The target is an ATP-cone domain-containing protein from Candidatus Magasanikbacteria.

Target sequence: MGFFSYLLGTDSKSPGAHDISKYRHITRNKIYQILHSTKISSLTKEKEKIIEDEITKHLLSNSTISLKVIRRVLSDLVREKNINNIDKKYIYQAFEEYFFNNKENN

Starting minibinder sequence: SELLELLEERMADFLERFDEFYEENPDSMTPEILSEIITYNAKKFYDFLESNPLVPLYSEEEIEDFKDFIHEFFDNVFDLFLEKVKRYLAALQ

This is the structural model for those sequences.
Amino acid sequence: MGFFSYLLGTDSKSPGAHDISKYRHITRNKIYQILHSTKISSLTKEKEKIIEDEITKHLLSNSTISLKVIRRVLSDLVREKNINNIDKKYIYQAFEEYFFNNKENN
Amino acid sequence: SELLELLEERMADFLERFDEFYEENPDSMTPEILSEIITYNAKKFYDFLESNPLVPLYSEEEIEDFKDFIHEFFDNVFDLFLEKVKRYLAALQ
Repeated sequence: MGFFSYLLGTDSKSPGAHDISKYRHITRNKIYQILHSTKISSLTKEKEKIIEDEITKHLLSNSTISLKVIRRVLSDLVREKNINNIDKKYIYQAFEEYFFNNKENN
Repeated sequence: SELLELLEERMADFLERFDEFYEENPDSMTPEILSEIITYNAKKFYDFLESNPLVPLYSEEEIEDFKDFIHEFFDNVFDLFLEKVKRYLAALQ
């Protein structure tokens, strides 16, 4: 596998890769619940609040957000050194799991 | 686009050098150190993009797409090397 093939194959090597641009329903309370889960990481409550607030700022008025926007928010928090890439990976996975394994569709 | 080509060149160069560095120094890598290296280098890419004289030629949406491209690249690099690091550390047990 070449590096450019990996980078350029956006629809590529993961048949069934989720559409991360689609806006999906989530409430502020559910964001809190996902972040408060002990399985994500050993985040401090202060960090969880920062993440919750930043994600909530990007909710549209119909209470929707995309995984792409969530990833962007988390990346900014890593850049600001509020979280690290290990935290980002587990938090992103938790939101991904909620959106794609959610028994309740918007 | 010319800016996309510049980003792709820097990405390829970074990946080749980092892969060589890791293969030569696997004992020095932990997930936390990997995270710091990724964070540091992602910042270099953001700075390169944000200060690039070509930026005014692109819409705000296009610039955000380039930022997403940088995020996606470094996420993939992090995932790839995190797997290598975990496998190496497990083999030391």

All structures and effects on binding described here are computed, and should be read as plausible estimates rather than measurements.

The first trial makes the substitution L82A in the binder's third helix, where Leu82 rests against the target's Lys89. The result is a large predicted loss, and the variant cannot be placed on the target with confidence. Alanine is probably too short to cover the hydrocarbon stem of the lysine. The starting design remains the current lead.

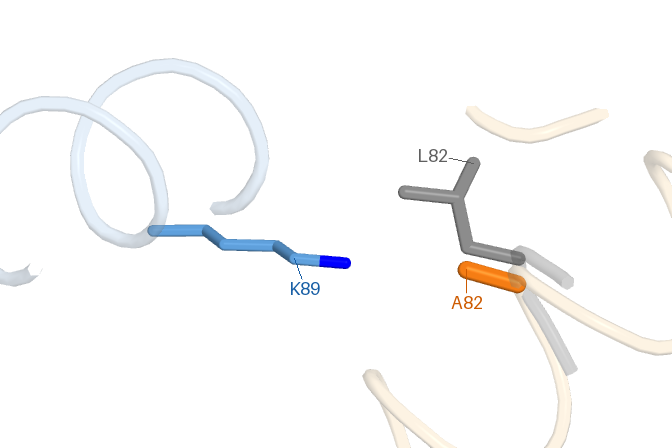
L82A beside the target's Lys89, with the old side chain in gray, the new one in orange and target residues in blue. Each close-up shows one of several predicted models, with close polar atoms joined by dashes; a bond that most other predictions lack is treated as absent in the text.

The second trial combines Y46H, in the second helix, with E64L and H71N in the third. The binder's Tyr46 lies against the target's Arg79, Glu64 only grazes Arg72, and His71 meets Ser75. This variant is predicted to bind much more tightly and becomes the current lead. His46 keeps the packing on Arg79 and adds a hydrogen bond, Leu64 settles against Arg72, and Asn71 still meets Ser75. The binder's Lys43 also comes to lie on Arg79. A polar partner for one arginine's tip and a nonpolar surface for the other may both help, but their contributions cannot be separated.

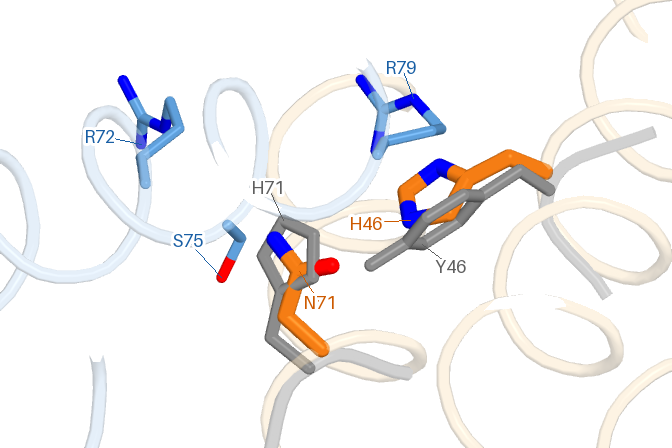
H71N and Y46H, with the target's Arg72, Ser75 and Arg79.

Next come E8A, E72F and L82M. Glu8, in the binder's first helix, packs against the target's Phe4, Glu72 brushes Leu8 and Arg71, and Leu82 covers Lys89. The predicted effect is strongly negative, with no reliable binding arrangement, and the set is dropped. Reduced cover for Phe4, removal of an acid near Arg71 or a changed fit at Lys89 could each be responsible.

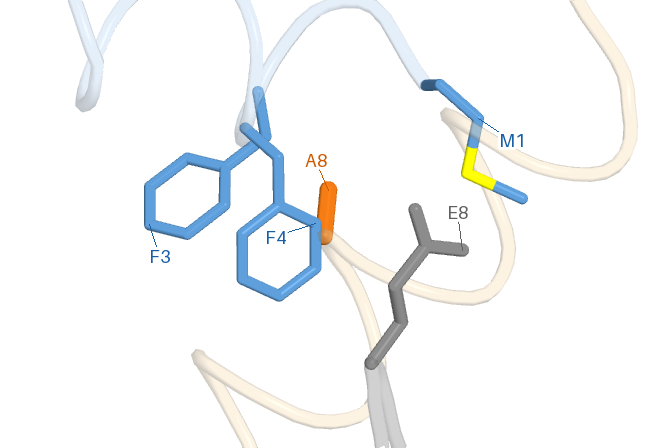
E8A, overlaid on the earlier design's pose, with the target's Met1, Phe3 and Phe4.

The fourth trial, E72K, reverses the charge of the binder glutamate that lightly touches the target's Leu8 and Arg71. The variant is a poorer predicted binder and is not kept. The new lysine lies against the target's Gly9 instead. A positive charge is plausibly unwelcome near Arg71, so even a marginal contact may carry an electrostatic preference.

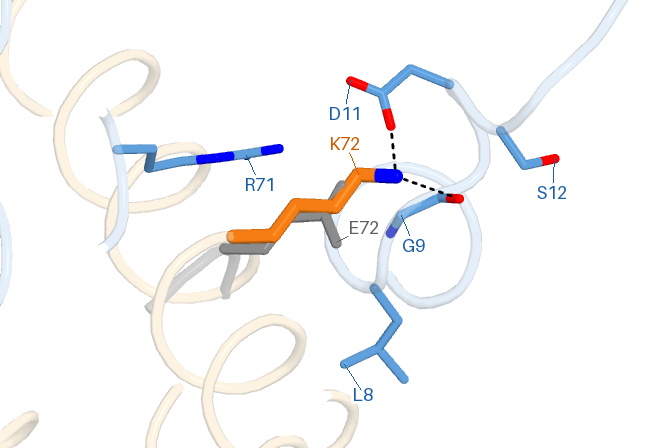
E72K, with the target's Leu8, Gly9, Asp11, Ser12 and Arg71.

The fifth trial introduces D68S, F73L and D75A along the third helix. The binder's Asp68 forms salt bridges with the target's Lys68 and Arg72, Phe73 packs against Phe4 and Leu7, and Asp75 pairs with Lys88. A large predicted loss follows, and the current lead stands. No dependable complex emerges, perhaps because the set both strips acids from a basic surface and shrinks a hydrophobic contact.

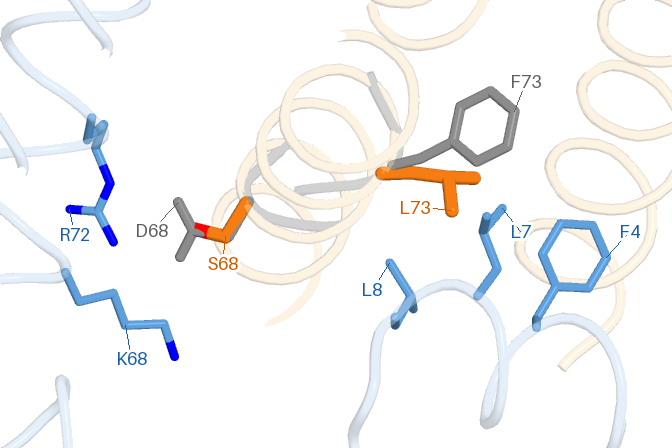
D68S and F73L, overlaid on the earlier design's pose, with the target's Phe4, Leu7, Leu8, Lys68 and Arg72.

In the sixth trial, the first helix receives E8Q, A12V and L15F. The binder's Glu8 rests on the target's Phe4, Ala12 just reaches that ring, and Leu15 contacts Phe3 and Leu7. Predicted binding is essentially unchanged, and the substitutions are not adopted. Val12 now packs on Phe4, and Phe15 spans Phe3, Phe4 and Leu7. However, Gln8 merely skims the target's Thr10, and the binder's Met11 loses Phe4. The added bulk seems to redistribute the packing without improving it.

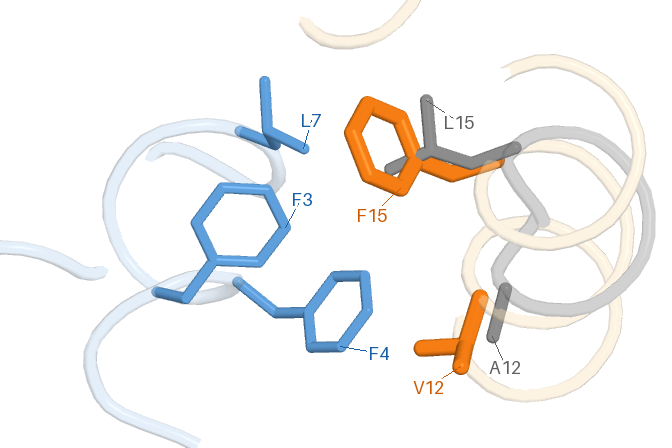
L15F and A12V, with the target's Phe3, Phe4 and Leu7.

The seventh trial brings together N71A, F73R and D79G. The binder's Asn71 sits against the target's Ser75, Phe73 against Phe4 and Leu7, and Asp79 forms a salt bridge with Lys89. The variant is predicted to bind far more weakly and is set aside. Its position on the target is uncertain. Arginine puts a charge into a hydrophobic patch, while glycine removes an ion pair and tends to weaken helices, though neither is tested alone.

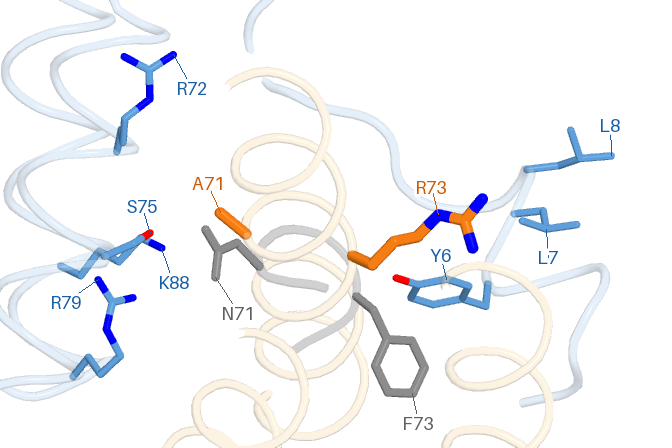
F73R and N71A, with target residues including Leu7, Leu8, Arg72 and Ser75.

The eighth trial, E5A, alters a first-helix glutamate that has no consistent contact with the target. The predicted effect is neutral, and the current lead is retained. Alanine makes no lasting contact either, as expected for a position outside the interface.

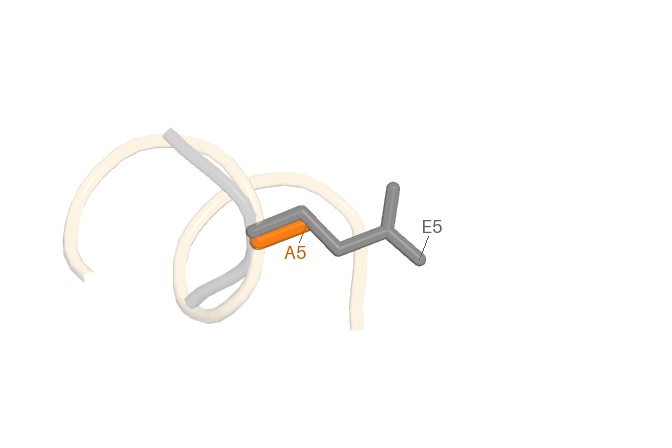
E5A, with no target residue near enough to be drawn.

The ninth trial, L82F, returns to the binder leucine that covers the target's Lys89. Predicted binding stays about level, so leucine is kept. Phenylalanine preserves the Lys89 contact and also reaches the target's Tyr90. Taken with the alanine result, this suggests that the position needs enough nonpolar bulk but gains little from more.

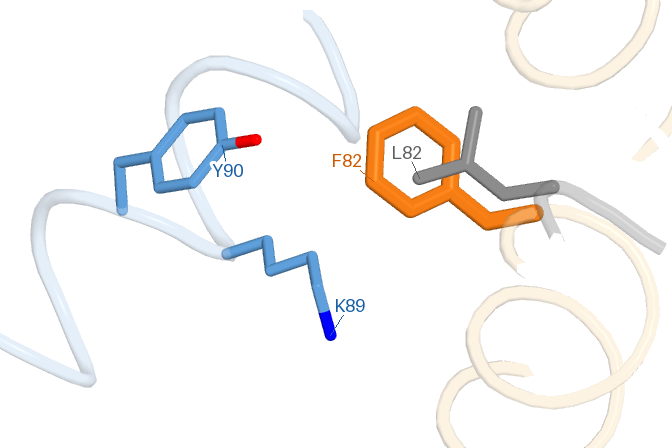
L82F, with the target's Lys89 and Tyr90.

The tenth trial applies E8F, S35T and L64V. The binder's Glu8 contacts the target's Phe4 and Leu64 contacts Arg72. Ser35, in the second helix, hydrogen-bonds to the target's Asn85 through both backbone and side chain. This is a much poorer predicted binder, with no convincing docked structure, and it is discarded. Threonine's extra methyl group might crowd Asn85, valine might fall short of Arg72, or the new ring might disturb the packing at Phe4.

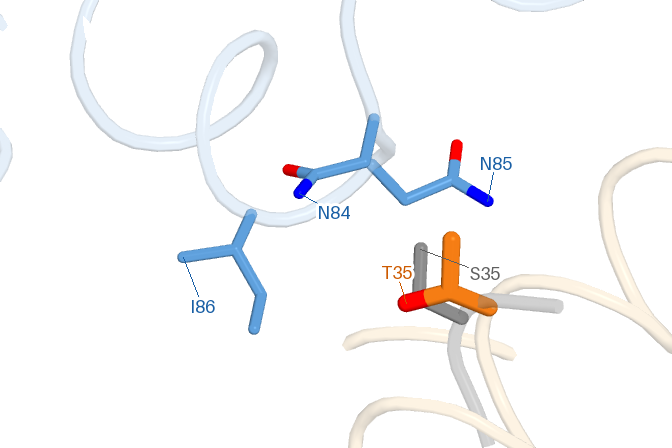
S35T, with the target's Asn84, Asn85 and Ile86.

The eleventh trial makes F78L in the third helix, where the binder's Phe78 lies across the target's Asn85 and Ile86. The outcome is a predicted loss, and phenylalanine stays. Leu78 touches Asn85 and Lys89 but no longer Ile86. The binder's Glu32 also loses Ile86, and Lys43 leaves Arg79. New contacts from the binder's Phe73 to Leu8 and from Lys86 to Tyr90 evidently do not compensate. The larger ring probably helps seat the binder over Ile86.

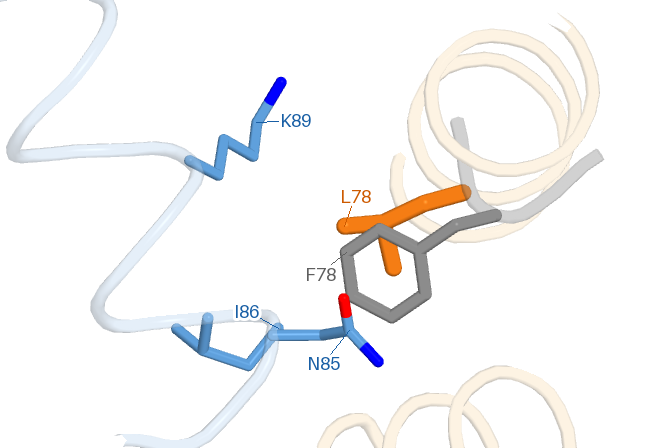
F78L, with the target's Asn85, Ile86 and Lys89.

The twelfth trial joins F18M with L64E and N71H, the latter two restoring starting residues. The binder's Phe18 has no persistent target contact, whereas Leu64 lies on the target's Arg72 and Asn71 on Ser75. The predicted effect is sharply negative, leaving no trustworthy pose and the current lead unchanged. This fits a role for Leu64 or Asn71 in the earlier predicted gain, although replacing Phe18 could instead disturb the binder's own fold.

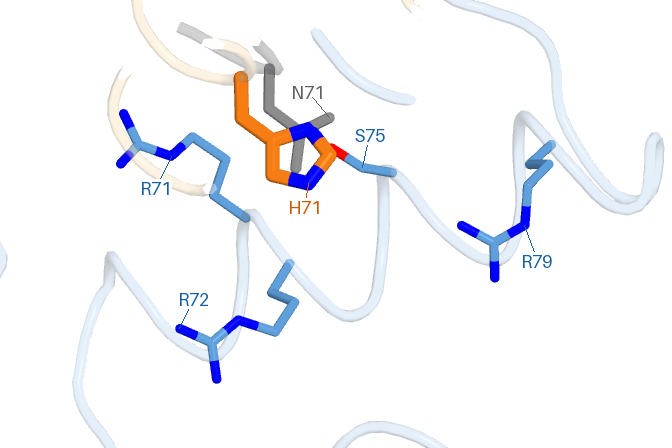
N71H, with the target's Arg71, Arg72, Ser75 and Arg79.

The thirteenth trial comprises T39M, H46Q and F78L. The binder's Thr39 packs on the target's Val78 and hydrogen-bonds to Asn85, His46 both packs on and hydrogen-bonds to Arg79, and Phe78 covers Asn85 and Ile86. The variant shows a large predicted loss and is not carried forward. Met39 and Gln46 retain the packing but lose the hydrogen bonds, while Leu78 keeps only Asn85. The binder's Glu32 and Lys43 again lose their contacts, although its Asp47 and Asp65 gain salt bridges to Arg79 and Lys68, respectively. Since F78L alone gives a smaller predicted loss, the missing hydrogen bonds may add to the cost.

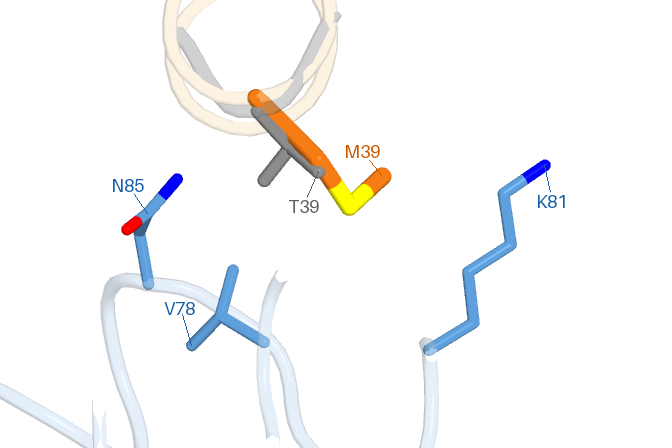
T39M, with the target's Val78, Lys81 and Asn85.

The fourteenth trial tests H46F, D68E and N76D. The binder's His46 hydrogen-bonds to the target's Arg79, and Asp68 pairs with Lys68 and Arg72. Asn76 packs on Leu7 and Leu8 and hydrogen-bonds to the Leu7 backbone. The variant is predicted to bind more weakly, so the current lead holds. Phe46 offers Arg79 only packing, Glu68 barely reaches Arg71 and Arg72, and Asp76 retains only Leu8. The first helix shifts its contacts, with the binder's Glu8 and Met11 leaving Phe4, while its Glu72 gains a salt bridge to Arg71. The lost polar interactions may explain the result, and Glu68 shows that conserving a charge need not conserve its pairing.

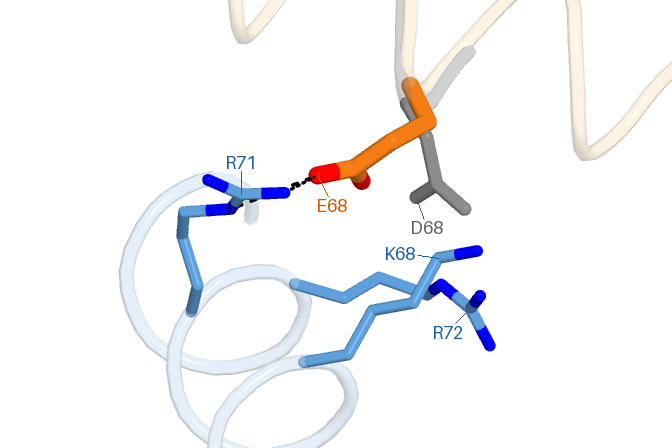
D68E, with the target's Lys68, Arg71 and Arg72.

The fifteenth trial, K43D, replaces the second-helix lysine that lies against the target's Arg79. It yields a predicted gain and becomes the current lead. Asp43 keeps the packing and adds a salt bridge to Arg79, as does the binder's neighbouring Asp47. The hydrogen bond from His46 and the bridge from the binder's Asp68 to the target's Lys68 disappear. Turning a repulsion into an attraction at Arg79 probably outweighs both.

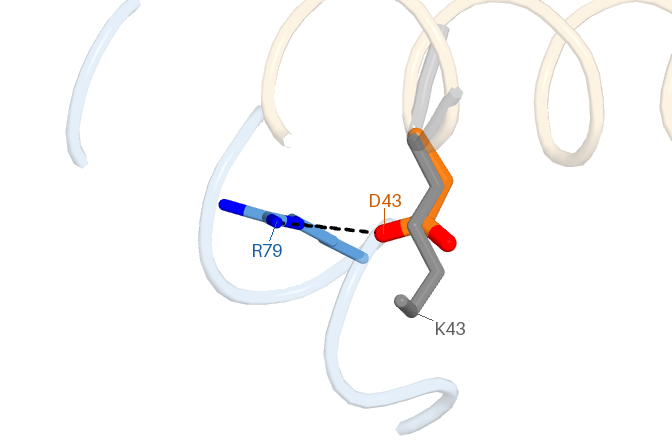
K43D, with the target's Arg79.

The sixteenth trial makes S35A, D43E and N76G. The binder's Ser35 hydrogen-bonds to the target's Asn85, Asp43 pairs with Arg79, and Asn76 rests on Leu7. The variant is a far poorer predicted binder and is rejected. Ala35 keeps its backbone hydrogen bond and contacts Ile86, but lacks the hydroxyl that bonded to the Asn85 backbone. Glu43 scarcely touches Arg79, and Gly76 only grazes Leu8. Each weakened interaction could contribute.

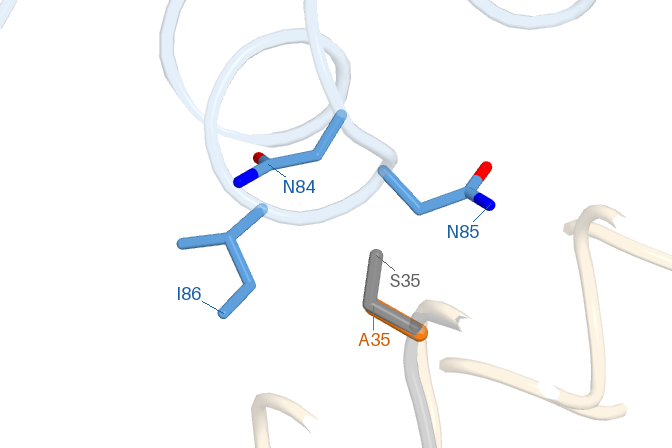
S35A, with the target's Asn84, Asn85 and Ile86.

The best design overall carries K43D, Y46H, E64L and H71N. It is predicted to bind much more tightly than the starting design, through a confidently modelled interface.

Final sequence: SELLELLEERMADFLERFDEFYEENPDSMTPEILSEIITYNADKFHDFLESNPLVPLYSEEEILDFKDFINEFFDNVFDLFLEKVKRYLAALQ

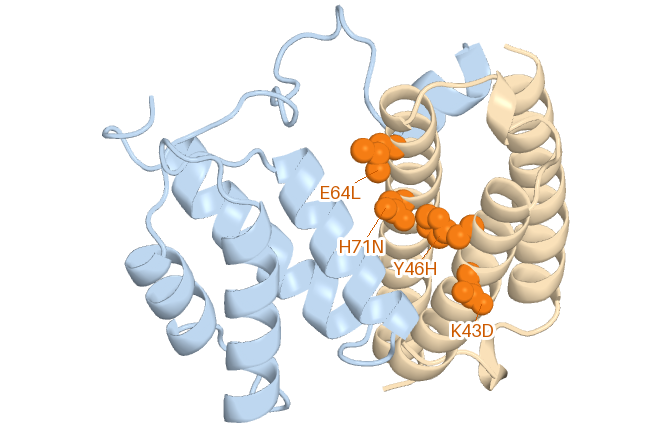
The final complex, with the target in pale blue, the binder in pale orange and the side chains that differ from the start as orange spheres.

The predictions favor a binder that meets this target's basic surface with well-placed acids. The binder's Asp43, Asp47 and Glu50 surround the target's Arg79, while Asp68, Asp75 and Asp79 pair with Arg72, Lys88 and Lys89, respectively. They also favor substantial nonpolar side chains, with the binder's Phe78 over Asn85 and Ile86, and leucine or phenylalanine at position 82 over Lys89. The binder's Met11, Leu15, Phe69 and Phe73 cover the target's hydrophobic patch of Phe3, Phe4, Leu7 and Leu8, where extra bulk from the first helix brings no predicted benefit.

Other preferences rest on combined substitutions and are less certain. These include the binder's His46, Leu64 and Asn71 as a group, the small hydroxyl-bearing Ser35 and Thr39 at the target's Asn85, Asn76 against Leu7, and aspartate over glutamate at positions 43 and 68. The predictions argue most directly against lysine at binder positions 43 and 72, near the target's arginines, and against shrinking Phe78 or Leu82.